# Changing a minibinder against a Spirochaetota N-acetyltransferase

The binder covers a patch of helices, loops and a little strand on an N-acetyltransferase from Spirochaetota. This surface mixes aromatic side chains with exposed glycine backbone and charged groups.

Target sequence: MLTNICLTDLPEVRNLFLQVFTHEPWNDRWESEAYVDLYLQDLMGNPNSLCFGFYHDSQLIGLSLGSIYHWWQGNEYFIKEFCIARNFQGQGMGRRFFTMIEQSLLTQKIHAIWLSTERDVPAFGFYHALGFKEQANSVLLVKSVKKEINEEQRP

Starting binder, 91 residues: SREAAAELEAALLDLFERGDWTEDEIQDILARFRREHGGAPLQEFFDDEEFLQRVYDAFKESVRENGDDDEGWENMSPREFRNFLIWLVYF

Folding the sequences together gives this model.
Amino acid sequence: MLTNICLTDLPEVRNLFLQVFTHEPWNDRWESEAYVDLYLQDLMGNPNSLCFGFYHDSQLIGLSLGSIYHWWQGNEYFIKEFCIARNFQGQGMGRRFFTMIEQSLLTQKIHAIWLSTERDVPAFGFYHALGFKEQANSVLLVKSVKKEINEEQRP
Amino acid sequence: SREAAAELEAALLDLFERGDWTEDEIQDILARFRREHGGAPLQEFFDDEEFLQRVYDAFKESVRENGDDDEGWENMSPREFRNFLIWLVYF
Repeated sequence: MLTNICLTDLPEVRNLFLQVFTHEPWNDRWESEAYVDLYLQDLMGNPNSLCFGFYHDSQLIGLSLGSIYHWWQGNEYFIKEFCIARNFQGQGMGRRFFTMIEQSLLTQKIHAIWLSTERDVPAFGFYHALGFKEQANSVLLVKSVKKEINEEQRP
Repeated sequence: SREAAAELEAALLDLFERGDWTEDEIQDILARFRREHGGAPLQEFFDDEEFLQRVYDAFKESVRENGDDDEGWENMSPREFRNFLIWLVYF
């Protein structure tokens, strides 16, 4: 069952998120529950947040944490986090959940789904198999934010 | 173990040589292997280029022999194939 989720669902969302991502293949090492809550609040607590839960027998077993963008070429959904509970993995639940999300987005006139992922992570294959296309002209750039270094040895 | 990873390879090769496989059958093989052997032997399989190359070659040959590729399986690279298998077991 597909359900919209919001900040009042945070404890249940946190528990599922940690259950999945602190184990293989991800093995995330979060310092505290409070720090994870800050991250999840960043995703779920915005006016344009659109987050879905996948429920099975009243248990939350899947998450799609994302945002809507009202772009001039059409409305878009940007997925930041996507997962399935460990004991439901490998049973087709991820594809089933994604299909339900697509149908919900269509009724909301959201015509495209975007995400950013690393090519080496397991989730890349999932999104590719679902029909996502690589956008060769788009890149992710990063610059460190730090004070100027007095040393001459700079790259 | 490497012996366990070889068993996974053999199961996938048998499936692809059969030629009438489904995505659900690939997923069932991977899920059963993970349940029986755990994550470490599965990771060993995914990290071994020789296991993956042999399985990928069989996959590609099976797709080519079917003659109808509405889903675009033939265009999948070895890396995309690896990530597709990982997707099936973890999602």

All structures and binding effects here are predicted by computer, and none is measured in a laboratory. Each round changes the working design, the best one so far, and is compared with it.

## Y90→V and F91→Y

At the binder's C-terminus, Y90 touches target E24, P25 and Q89. F91 rests against target W26, F82 and F126 and forms a backbone hydrogen bond with G94. What happens when the first shrinks and the second gains a hydroxyl?

Predicted binding is far weaker, with no reliable bound structure, so the starting design stays. Lost aromatic surface or a hydroxyl in a nonpolar pocket could be responsible.

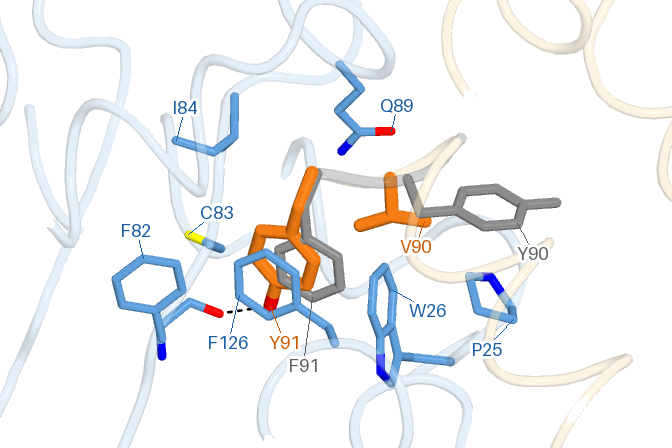
Y90→V and F91→Y near target P25, W26, F82 and F126, with old side chains gray, new ones orange and target residues blue. Each close-up shows one of several predicted models, with close polar atoms joined by dashes; the text counts only contacts that most of the models share.

## R34→M

Binder R34, in helix 2, hydrogen-bonds to target Q89 but lies near the like charge of target R86. How does neutral methionine compare?

It scores below the working design and leaves the binder's placement uncertain. The hydrogen bond may be worth more than relief from repulsion.

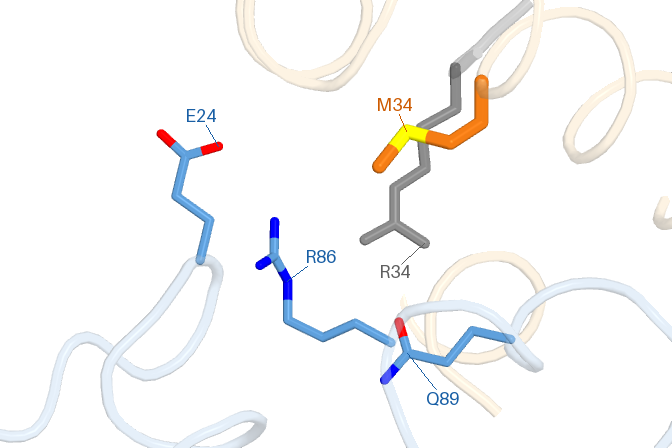
R34→M with target E24, R86 and Q89.

## F84→R

Binder F84, in helix 6, lies against target A129. What does arginine do here?

The change is computed to be strongly unfavorable, and no dependable complex emerges. A charge probably suits this nonpolar spot poorly.

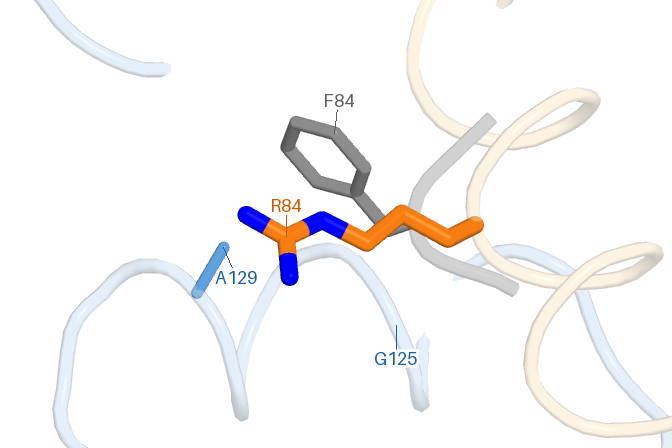
F84→R beside target G125 and A129.

## R34→E and Y90→I

Binder R34 sits by target R86 and Q89, and Y90 by target E24, P25 and Q89. What follows from reversing one's charge and removing the other's ring?

The pair scores far below the working design, without a settled position on the target. Any attraction to R86 seems insufficient, though neither change can be blamed alone.

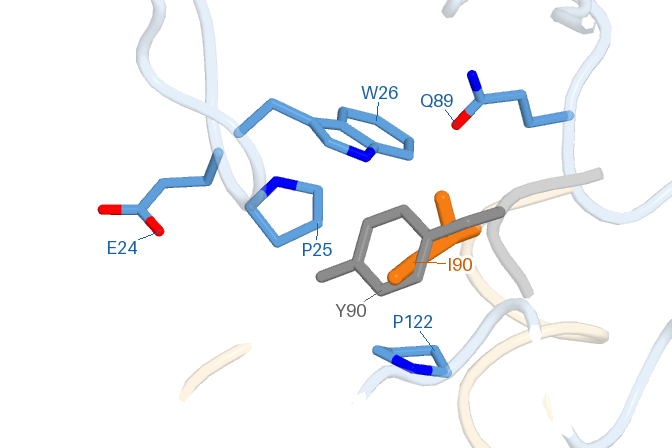
Y90→I among target E24, P25, W26, Q89 and P122.

## G39→K

Binder G39, in helix 3, only grazes target E24. How does lysine fare near that acid?

Predicted binding is weaker, and the bound arrangement is unclear. The contacts offer no explanation, though a side chain here might crowd its neighbors.

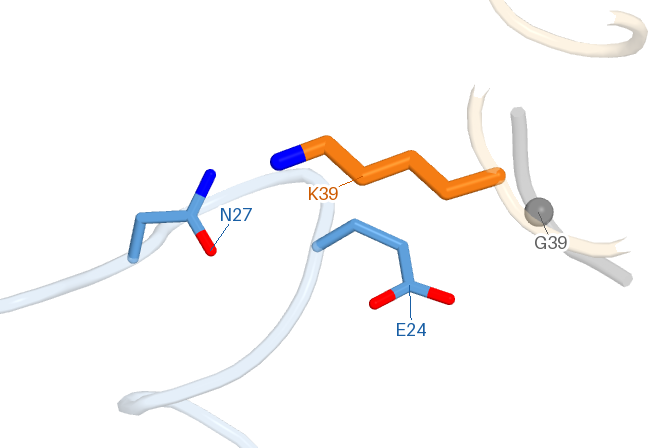
G39→K near target E24 and N27.

## Q27→R

Binder Q27, in helix 2, touches target G90 and hydrogen-bonds to the backbone of G92. What is the effect of a longer, charged side chain?

Predicted binding is stronger, and R27 joins the working design. It lies along target G90, Q91 and G92. Covering more of this loop apparently outweighs the lost hydrogen bond and the nearby positive charge of target R95.

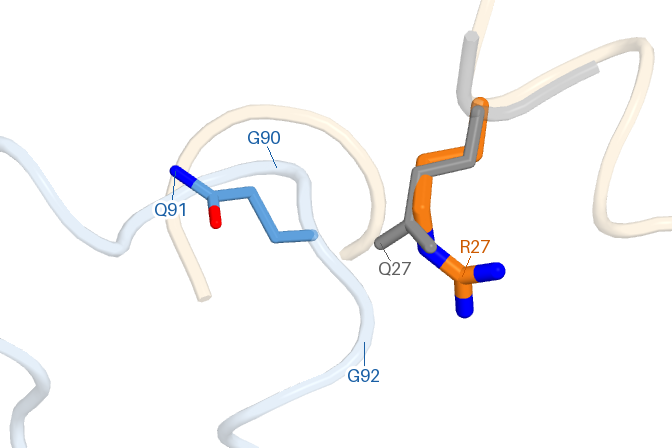
Q27→R at target G90, Q91 and G92.

## G39→Y and W87→I

Binder G39 is just within reach of target E24, while W87, in helix 6, now contacts target R95, F126 and A129. What if a ring is added at one site and removed at the other?

The result scores far below the working design and has no trustworthy binding geometry. Crowding at 39 and lost coverage at 87 are both possible causes.

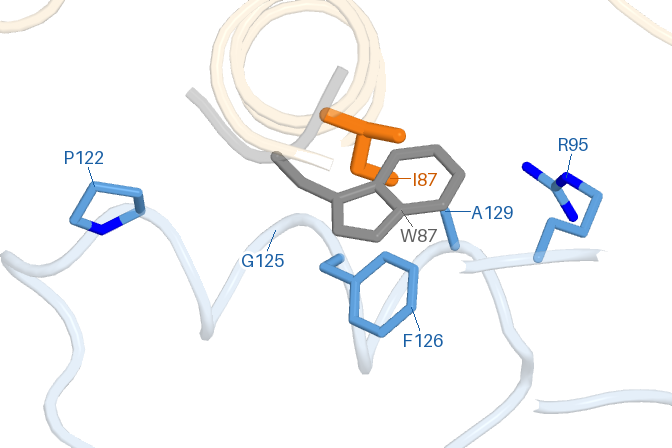
W87→I with target R95, G125, F126 and A129.

## W87→Y

Binder W87 spans target R95, F126 and A129. How does a smaller aromatic residue do?

Predicted binding is weaker, so tryptophan stays. Y87 touches target P122, A123 and F126. Elsewhere, binder E80 gains a salt bridge with target R119, N83 meets target D120, and Y90 meets target W26. These gains seem not to repay the lost contact with R95 and A129.

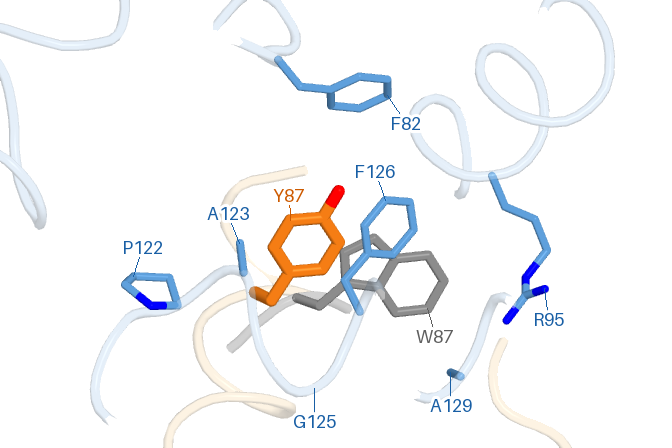
W87→Y among target R95, P122, A123, F126 and A129.

## R27→N

Binder R27 runs along target G90, Q91 and G92. What happens with a short amide?

It is computed to be highly unfavorable, and the binder cannot be placed reliably. Asparagine is shorter than both arginine and the original glutamine, so reach probably matters.

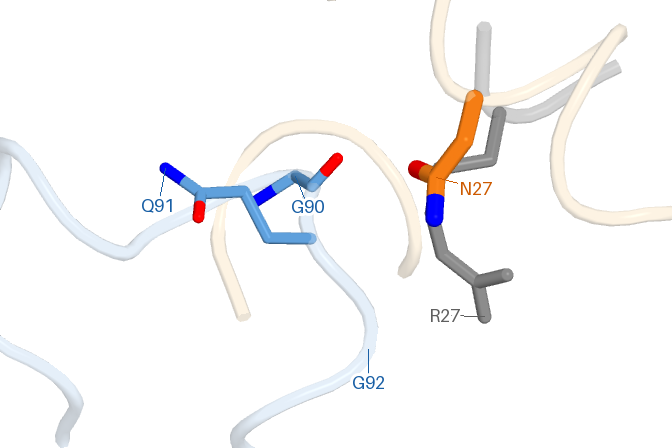
R27→N beside target G90, Q91 and G92.

## G72→Y and W87→Y

Binder G72, in helix 5, has no lasting target contact, and W87 touches target R95, F126 and A129. What comes of tyrosine at both?

The pair scores above the working design, and both are carried forward. Y72 reaches target H128 and A129, while Y87 covers G125, F126 and A129. Binder Y90 gains contact with target W26 but loses its backbone hydrogen bond to Q89. Since W87→Y alone is unfavorable, the gain points to Y72, which may both widen the interface and help seat Y87.

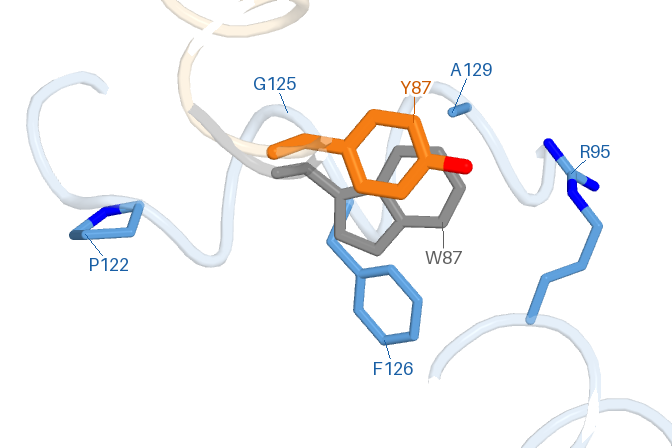
W87→Y with target R95, P122, G125, F126 and A129.

## R34→A and E80→Q

Binder R34 now forms a salt bridge with target E24 as well as its hydrogen bond to Q89. E80, in helix 6, brushes target H128. What does removing both charges do?

Predicted binding is much weaker, with no convincing complex. Losing R34's polar links would fit the earlier rounds, but E80→Q may contribute.

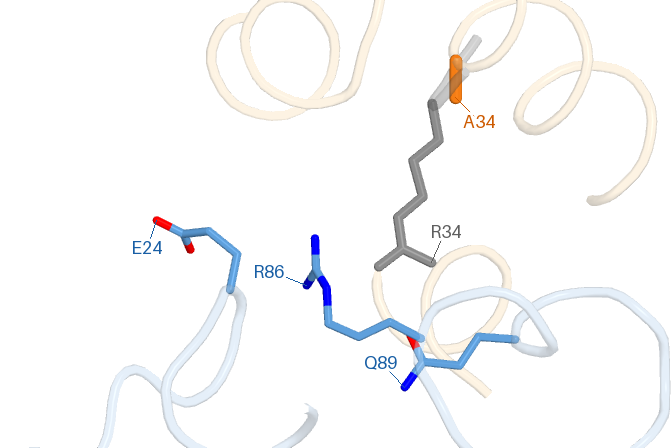
R34→A near target E24, R86 and Q89.

## F84→Y and V89→A

In helix 6, binder F84 now only skims target G125, and V89 forms a backbone hydrogen bond with target G90. How do an added hydroxyl and a trimmed side chain fare?

They score far below the working design, leaving the binding mode unresolved. The contacts do not explain this, since alanine can make the same backbone bond. The binder's own packing may suffer.

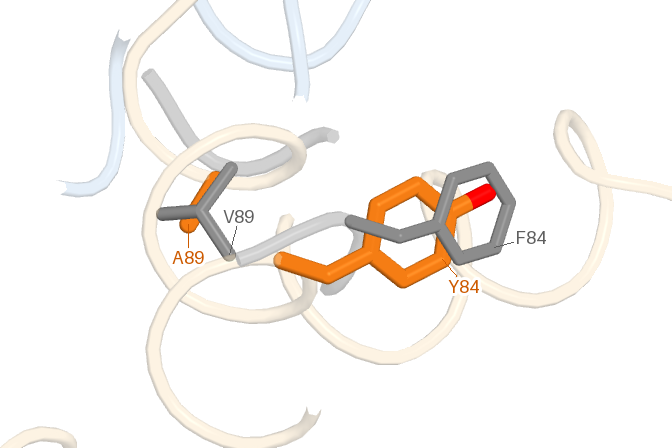
F84→Y and V89→A, with no target residue close enough to be drawn.

## R79→Q

Binder R79, in helix 6, forms a salt bridge with target D120 and lies against the similarly charged target R119. How does a neutral amide compare?

The change is computed to be strongly unfavorable. Q79 makes only faint contact with either residue, suggesting that the salt bridge and arginine's length outweigh the repulsion.

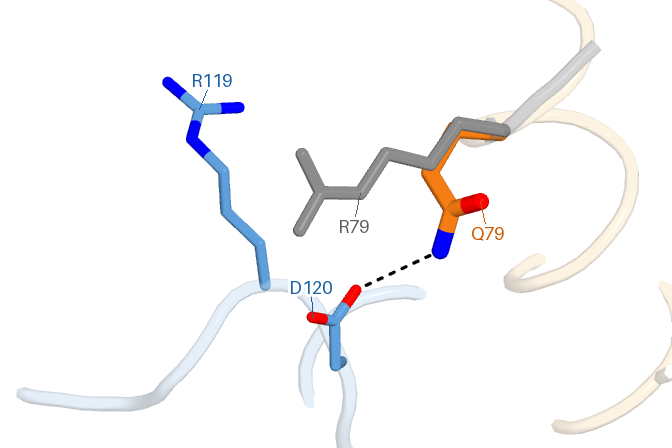
R79→Q with target R119 and D120.

## N83→S

Binder N83, in helix 6, hydrogen-bonds to the backbone of target R119 and touches F124. What does a smaller polar residue do?

Predicted binding is stronger, and S83 is kept. It only lightly touches target R119, F124 and G125, and binder R34 loses its salt bridge with target E24. These contacts do not explain the gain, though less bulk may let the helix settle more comfortably.

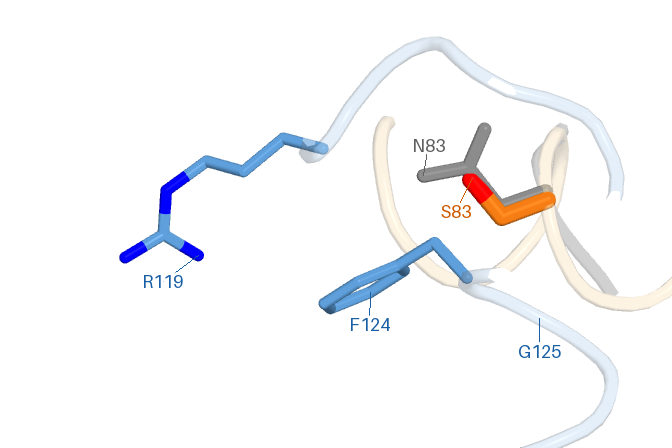
N83→S near target R119, F124 and G125.

## V89→P

Binder V89 hydrogen-bonds through its backbone to target G90. What happens with proline?

It scores far below the working design, and no clear bound structure results. Proline lacks a backbone NH and may distort the helix end that meets G90.

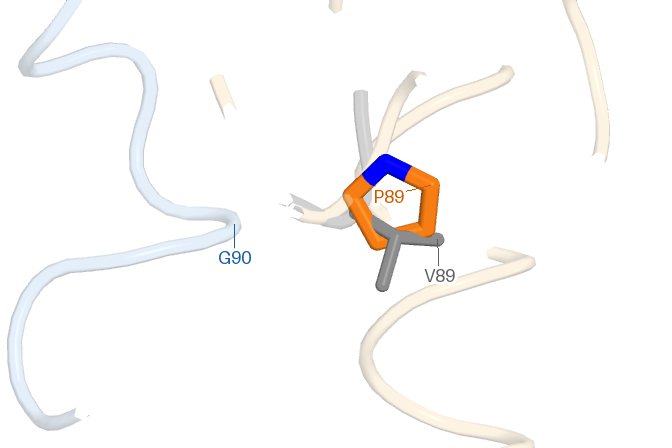
V89→P beside target G90.

## I86→M

Binder I86, in helix 6, rests on target P122. How does an unbranched, flexible side chain fare?

The change is computed to be favorable and enters the working design. M86 touches both target P25 and P122, and bridging these nonpolar rings is the likely benefit. Binder E80 also meets target F124, while R82 and S83 hydrogen-bond to the backbones of target D120 and R119, respectively. Binder Y90 loses contact with target Q89, and F91 with target W26.

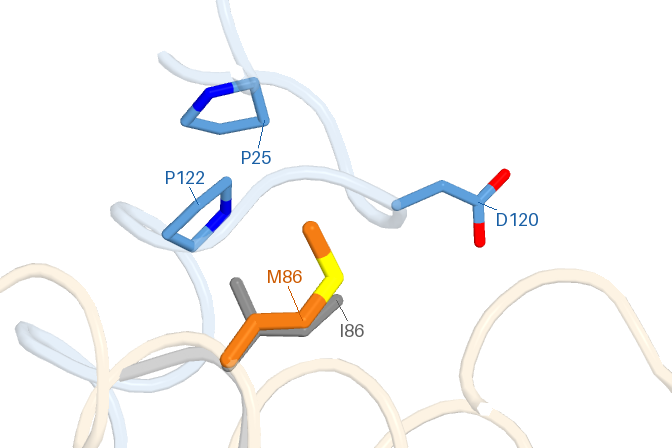
I86→M with target P25, D120 and P122.

## S83→W and M86→V

Binder S83 bonds to target R119's backbone and touches F124, while M86 spans target P25 and P122. What if the first grows and the second shrinks?

Predicted binding is far weaker, and neither change is kept. W83 hydrogen-bonds to target D120 and contacts D120, V121 and P122, but V86 reaches only P122. Binder R82 loses its hydrogen bond, and Y90 loses contact with target P122. The large ring may displace the helix, though the shorter residue at 86 could also be responsible.

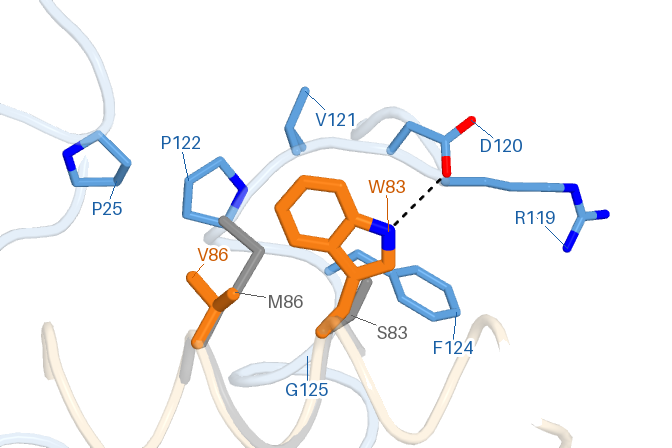
S83→W and M86→V with target P25, R119, D120, V121, P122 and F124.

## What this target wants from a binder

The best design carries Q27→R, G72→Y, N83→S, I86→M and W87→Y. It scores far above the start, and its interface is predicted with confidence.

Final binder: SREAAAELEAALLDLFERGDWTEDEIRDILARFRREHGGAPLQEFFDDEEFLQRVYDAFKESVRENGDDDEYWENMSPREFRSFLMYLVYF

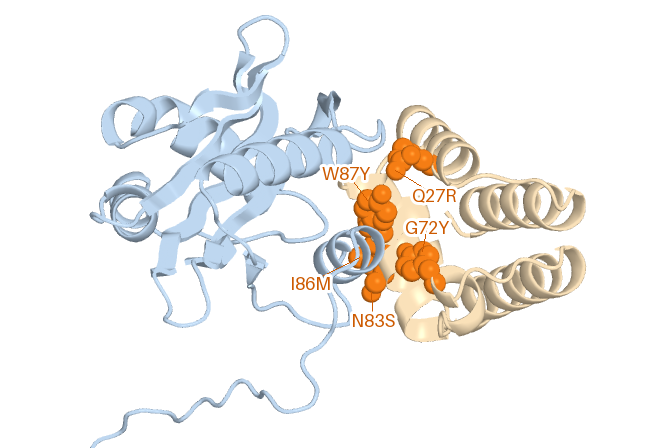
The whole final complex, with the target pale blue, the binder pale orange and side chains that differ from the start as orange spheres.

The predictions favor a nonpolar center built on binder helix 6 and its tail. Flexible M86 bridges target P25 and P122, while aromatic Y87, Y90 and F91 cover the surface around target W26, F82, P122 and F126. Tyrosine at 87 is favored over tryptophan only alongside Y72, which extends the interface to target H128 and A129. Position 83 does best with small, polar serine.

Around this center, the predictions favor long arginines: binder R27 along the target's G90–G92 loop, R34 at target E24 and Q89, and R79 at target D120, each despite a nearby target arginine. Binder E23 pairs with target R95, and the backbones of V89 and F91 bond to target G90 and G94, respectively.

The computed results argue against shortening those arginines, adding a charge at 84, putting proline at 89 or enlarging G39. Aliphatic replacements at 87 and 90, a hydroxyl at 84 or 91 and bulk at 83 also look unfavorable, though each is tested only together with another change.